Target, a STAS domain-containing protein from Stutzerimonas: MSEVNKRTCVPLEGPLTIYTAADSKAALLPLIQPELELEFDLTLVDEVDCAGLQLLILAGREAKRLGGQLILTHHSPAVIAALELSGLGSVLGNPSANGQLAGEAS

Starting design, an 81-residue minibinder: MSELKERLKSKIRELIKVVEEIGASPREIKAVEAWGEFTLELVEDFEESEDEEDRETLRRLRRLEMIWIRKFIARLKKKKQ

The site is a mostly helical face of the target. Its nonpolar residues include A51, L55, I57, L58 and L88, with Q54 among them and charged K25 and R61 alongside. Loops contribute I18, Y19 and D49. The binder covers this face with its second and third helices. All structures here are computed models, so every effect on binding is a prediction rather than a measurement.

## Step 1: T39Y and L76M

With T39Y and L76M, predicted binding is essentially unchanged. On binder helix 2, T39 donates or accepts a hydrogen bond with target Q54, whereas the tyrosine packs against that residue, perhaps an even trade. Position 76, on helix 3, has no lasting target contact either way. The starting design stays.

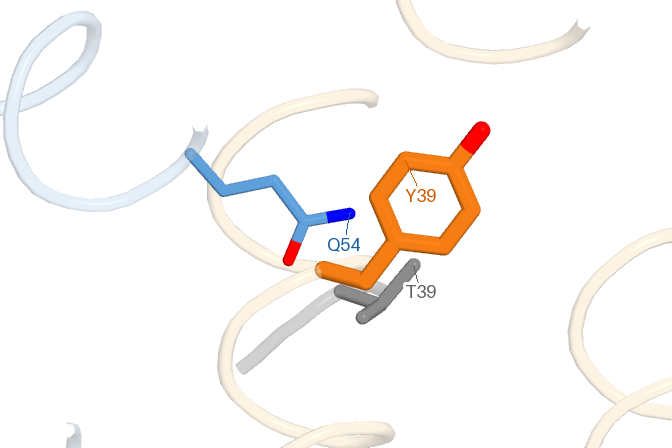
T39Y beside target Q54, with the old side chain gray, the new one orange and target residues blue. Throughout, dashed lines are the polar contacts of just the one model drawn; the description keeps to bonds found in a majority of the models.

## Step 2: F46L, D54T, W68K and K78A

The combination of F46L, D54T, W68K and K78A is predicted to diminish binding sharply. Beforehand, binder F46 lies against target I57 and R61, binder D54 forms a salt bridge with that arginine, and binder W68 covers target I18, D49 and C50. Binder K78 makes no steady contact. The variant cannot be placed reliably on the target, so the loss cannot be traced to one substitution.

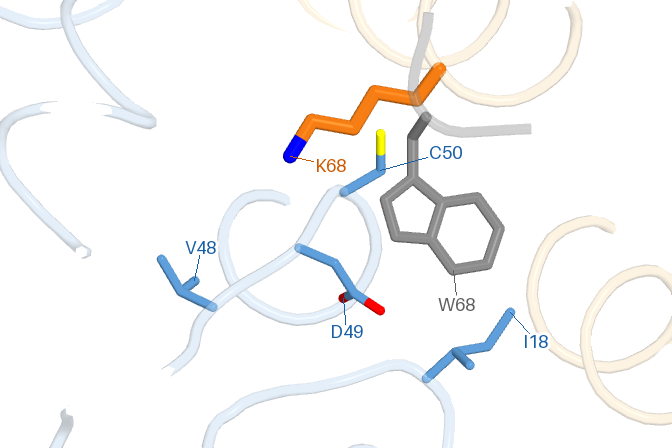
W68K with target I18, V48, D49 and C50.

## Step 3: E41Q and F72G

E41Q with F72G underperforms in silico. Neutral glutamine gives up the salt bridge from binder E41 to target K25, and glycine removes the ring that binder F72 rests on target Y19. Glycine also tends to destabilize helices. Either substitution could account for the decline.

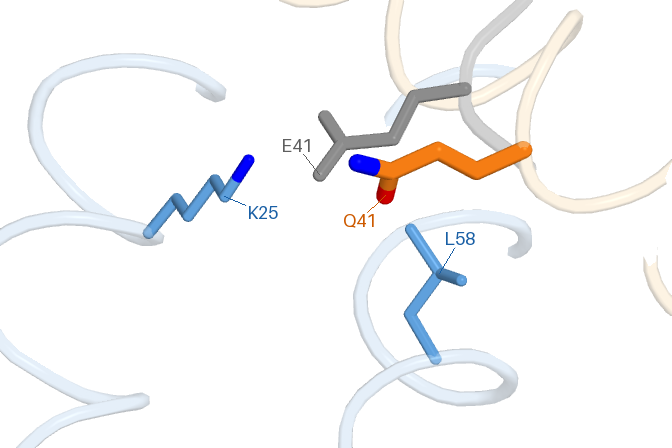
E41Q with target K25 and L58.

## Step 4: E65V and K71Y

After E65V and K71Y, predicted binding stays about level. Valine packs against target C50, which binder E65 only grazes, while position 71 remains out of contact. Elsewhere, binder E53 gains a salt bridge to target K64, but binder D45 loses its bridge to target R61. Gains and losses may cancel, and the pair is not kept.

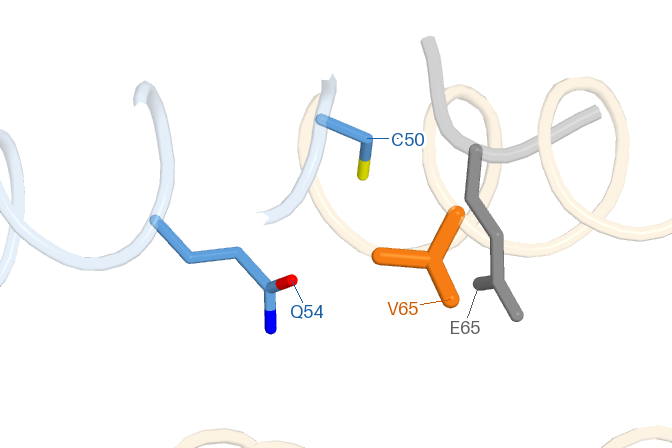
E65V with target C50 and Q54.

## Step 5: A34M, E41W, W68K and F72V

Predicted binding is reduced by A34M, E41W, W68K and F72V together. The new methionine packs on target A22, and the lysine forms a salt bridge with target D49 but leaves target I18. Tryptophan at 41 exchanges the bridge to target K25 for packing on target L29 and L58, while valine at 72 falls short of target Y19. As in step 3, binder E41 and F72 are lost together, so their roles remain entangled.

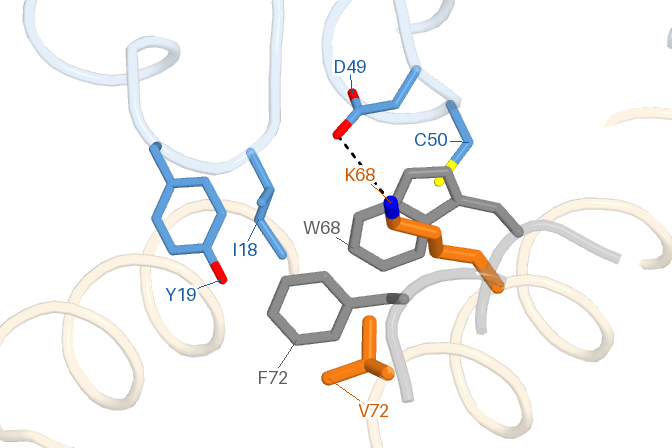
W68K and F72V with target I18, Y19, D49 and C50.

## Step 6: V32A and L61R

V32A and L61R are predicted to diminish binding. Position 32 only brushes target I18 in either form. Binder L61 sits against target I57 and L88, whereas arginine hydrogen-bonds to target Q54, which loses its bond to binder W35. Replacing a leucine on a nonpolar patch with a charged residue is the likelier cost.

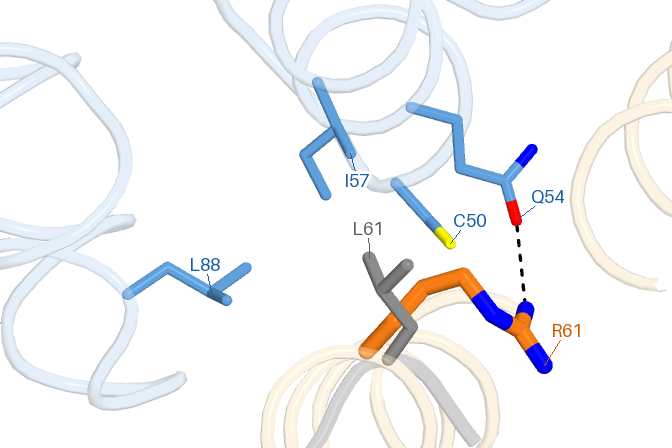
L61R with target C50, Q54, I57 and L88.

## Step 7: A31E and T39H

The variant carrying A31E and T39H underperforms in silico. Glutamate still packs on target I18 and Y19, and histidine keeps the hydrogen bond to target Q54, but binder E28 comes away from target Y19. A carboxylate may suit this nonpolar loop less well than alanine does, though the contacts hardly settle it.

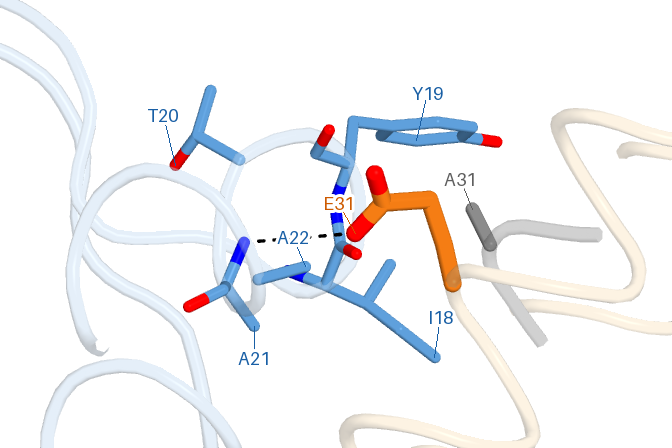
A31E with target I18, Y19, T20, A21 and A22.

## Step 8: F38L and I67M

With F38L and I67M, predicted binding is improved. Binder F38 spreads across target K25, Q54, L55 and L58. The smaller leucine keeps Q54 and L55 and adds target A51, possibly a closer fit to that helix. On binder helix 3, methionine reaches target L85, where isoleucine has no steady contact. Either could be responsible, and both are carried forward in the best design so far.

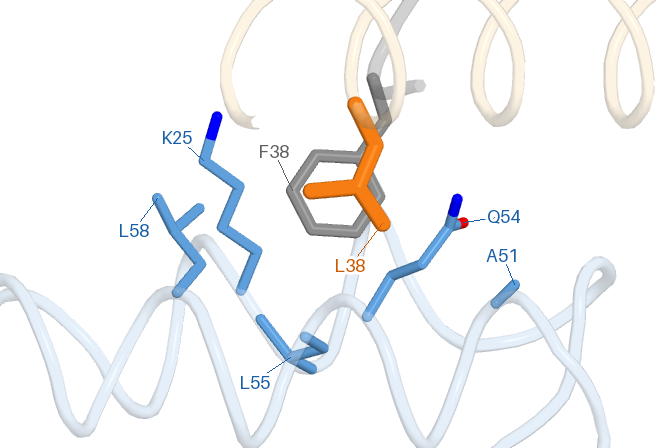
F38L with target K25, A51, Q54, L55 and L58.

## Step 9: R27D and E41M

R27D plus E41M underperforms the best design so far in silico. Methionine packs on target K25 and L58 but cannot pair with the lysine's charge. Position 27 has no steady contact before or after, although nearby binder E28 loses its packing on target Y19. This time binder F72 is untouched, which strengthens the inference that the E41 salt bridge matters.

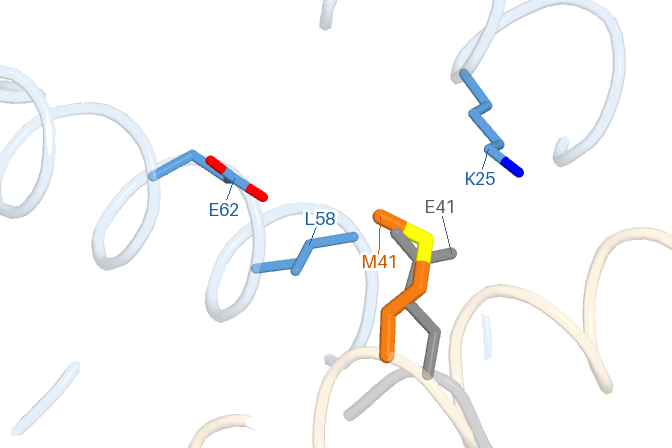
E41M with target K25, L58 and E62.

## Step 10: W35H and D54T

Predicted binding is greatly reduced with W35H and D54T. Histidine keeps the contact of binder W35 with target I18 and its hydrogen bond to target Q54, but shifts from target A51 to C50 and offers less nonpolar surface. Threonine abolishes the salt bridge between binder D54 and target R61. D54T also features in the steep drop of step 2, making it a suspect without isolating it.

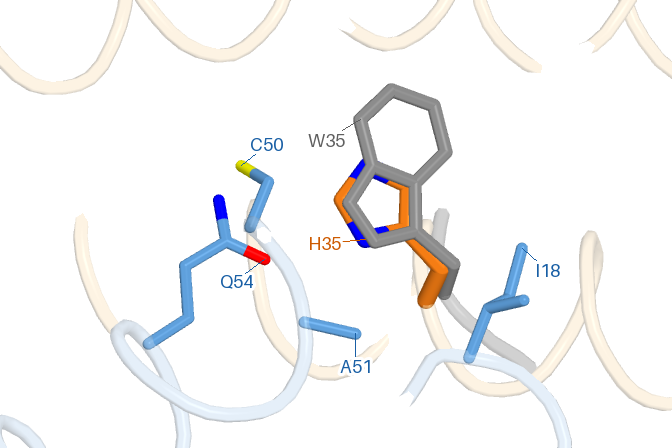
W35H with target I18, C50, A51 and Q54.

## Step 11: L42S, S49M, D54E and F72L

Together, L42S, S49M, D54E and F72L underperform by a wide margin in silico. No dependable bound arrangement emerges, so the new contacts are unknown. Small, polar serine presumably cannot replace binder L42 against target Q54 and L58, and glutamate lengthens the side chain that pairs with target R61. Binder S49 and F72 have only glancing contacts beforehand.

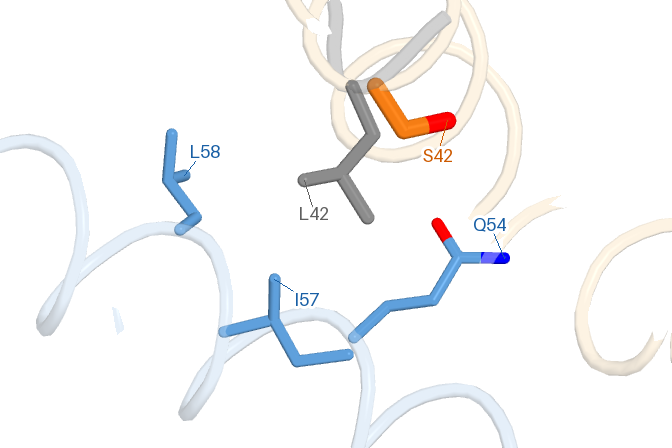
L42S with target Q54, I57 and L58.

## Step 12: L38A and F72L

L38A with F72L is predicted to diminish binding. Alanine gives up the packing of binder L38 on target A51, Q54 and L55, and binder W35 loses its hydrogen bond to target Q54. Position 72 only skims the target with either residue. Alanine is probably too small for position 38, and contacts gained elsewhere do not compensate.

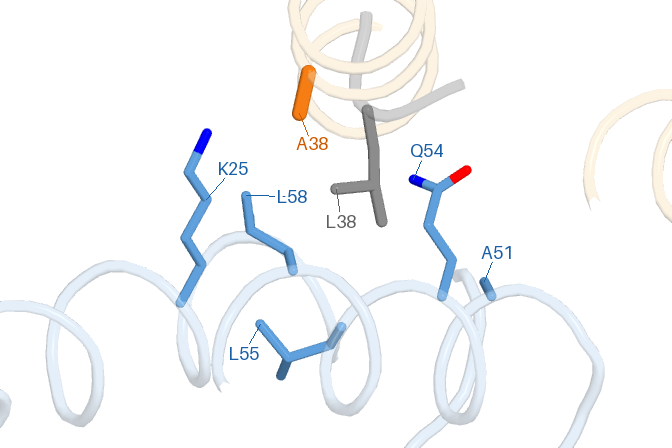
L38A with target K25, A51, Q54, L55 and L58.

## Step 13: A34D and E65N

A34D and E65N are predicted to boost binding. Aspartate packs on target A22, which alanine scarcely reaches. Asparagine trades the packing of binder E65 on target C50 for a hydrogen bond to target Q54, a natural pairing of two amides. It also removes a negative charge from the neighborhood of target D49, which may help. The gain comes despite binder W35 and W68 losing their hydrogen bonds to the target. Both substitutions join the best design so far, with the credit undivided.

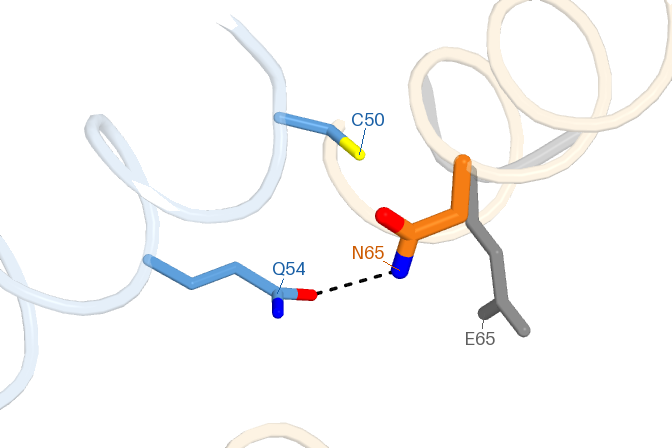
E65N with target C50 and Q54.

## Step 14: L8M, I22L, F46L and W68K

The design with L8M, I22L, F46L and W68K outperforms the best design so far in silico. The first two lie on helix 1, without steady target contact. Leucine at 46 stays against target R61 but lets go of target I57. Lysine at 68 forms a salt bridge with target D49 while still packing on target I18 and C50, and binder F72 now packs on I18 too.

The charge pair is a plausible source of the gain, though W68K also appears in the weaker designs of steps 2 and 5. Those replace binder D54 or E41, whereas both are intact here. All four substitutions are carried forward.

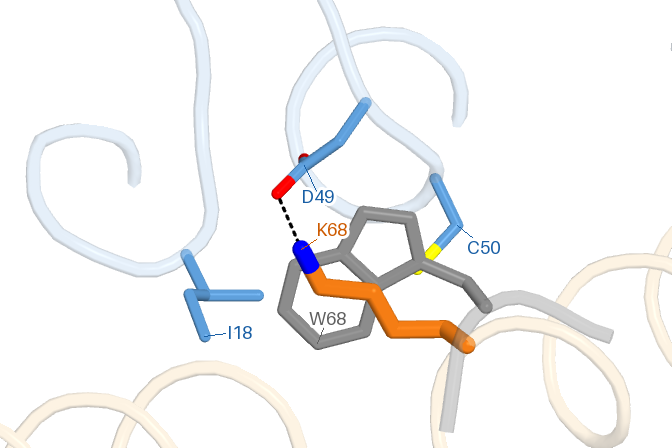
W68K with target I18, D49 and C50.

## Step 15: W35H and S49E

W35H and S49E are predicted to diminish binding severely. Glutamate in the binder's loop adds a salt bridge to target R61. Histidine, however, loses the contact of binder W35 with target C50, and binder L38, T39 and E41 lose contacts with target L55, Q54 and L58, respectively. Both designs containing W35H fall steeply, suggesting that the large indole supports this part of the interface, although it is never replaced alone.

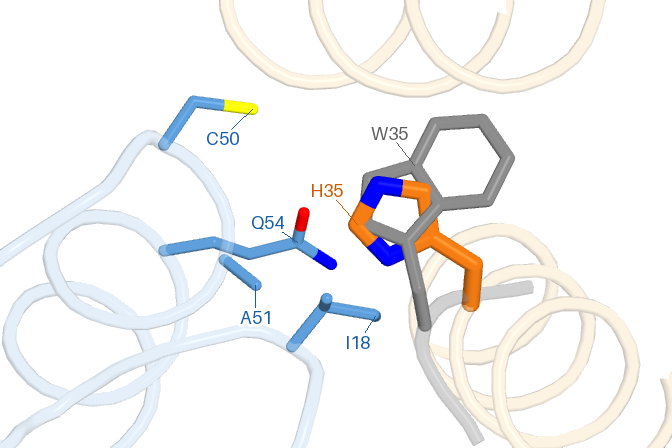
W35H with target I18, C50, A51 and Q54.

## Step 16: E28T and E47D

Predicted binding is reduced with E28T and E47D. Position 28 remains at the fringe of target Y19, and position 47 has no steady target contact. The contacts do not explain the result.

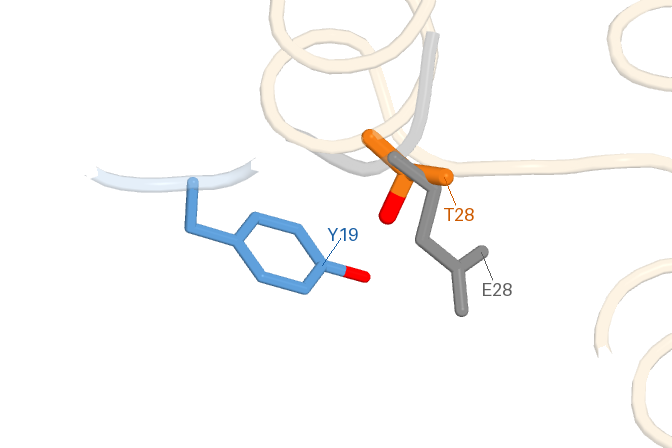
E28T beside target Y19.

## Step 17: R13E and E33R

R13E and E33R leave predicted binding about the same. These charge reversals, on binder helices 1 and 2, involve no lasting contact with the target and are not kept.

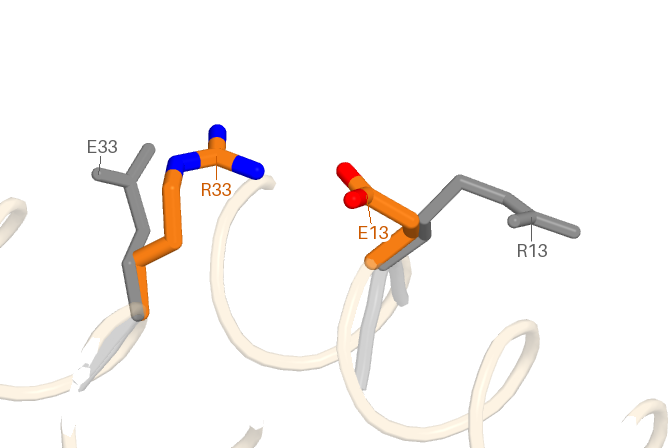
R13E and E33R, with no target residue close enough to be drawn.

## The final design

The best design overall comes from step 14: MSELKERMKSKIRELIKVVEELGASPREIKAVEDWGELTLELVEDLEESEDEEDRETLRRLRRLNMMKIRKFIARLKKKKQ

It carries L8M, I22L, A34D, F38L, F46L, E65N, I67M and W68K. Its interface is modeled with confidence, and it greatly outperforms the starting design in silico.

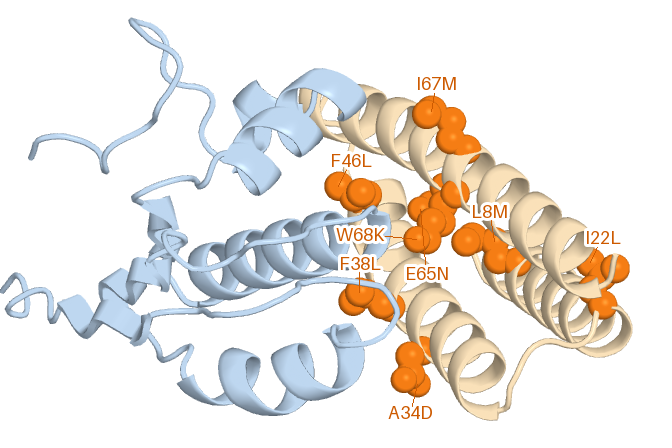
The final complex, with the target pale blue, the binder pale orange and side chains that differ from the start as orange spheres.

## What this target wants

The predictions favor a nonpolar core bordered by complementary charges, although grouped substitutions make each preference an inference. The core calls for a large aromatic at binder position 35, over target I18, C50 and A51, and leucines at 38, 42 and 61, along the target helix bearing Q54, L55, I57 and L58. At the target's I18 and Y19 loop, the favored binder residues are a small A31 and an aromatic F72.

Target Q54 takes hydrogen bonds from binder T39 and N65, though tyrosine seems tolerated at 39. Around the edge, the models favor binder E41 opposite target K25, binder D45 and D54 opposite target R61, and binder K68 opposite target D49.

The predictions argue against shrinking W35, cutting L38 or L42 down to small side chains, putting a charge at 31 or 61, and replacing E41, D54 or F72. An added salt bridge at the edge is not expected to make up for lost packing in the core.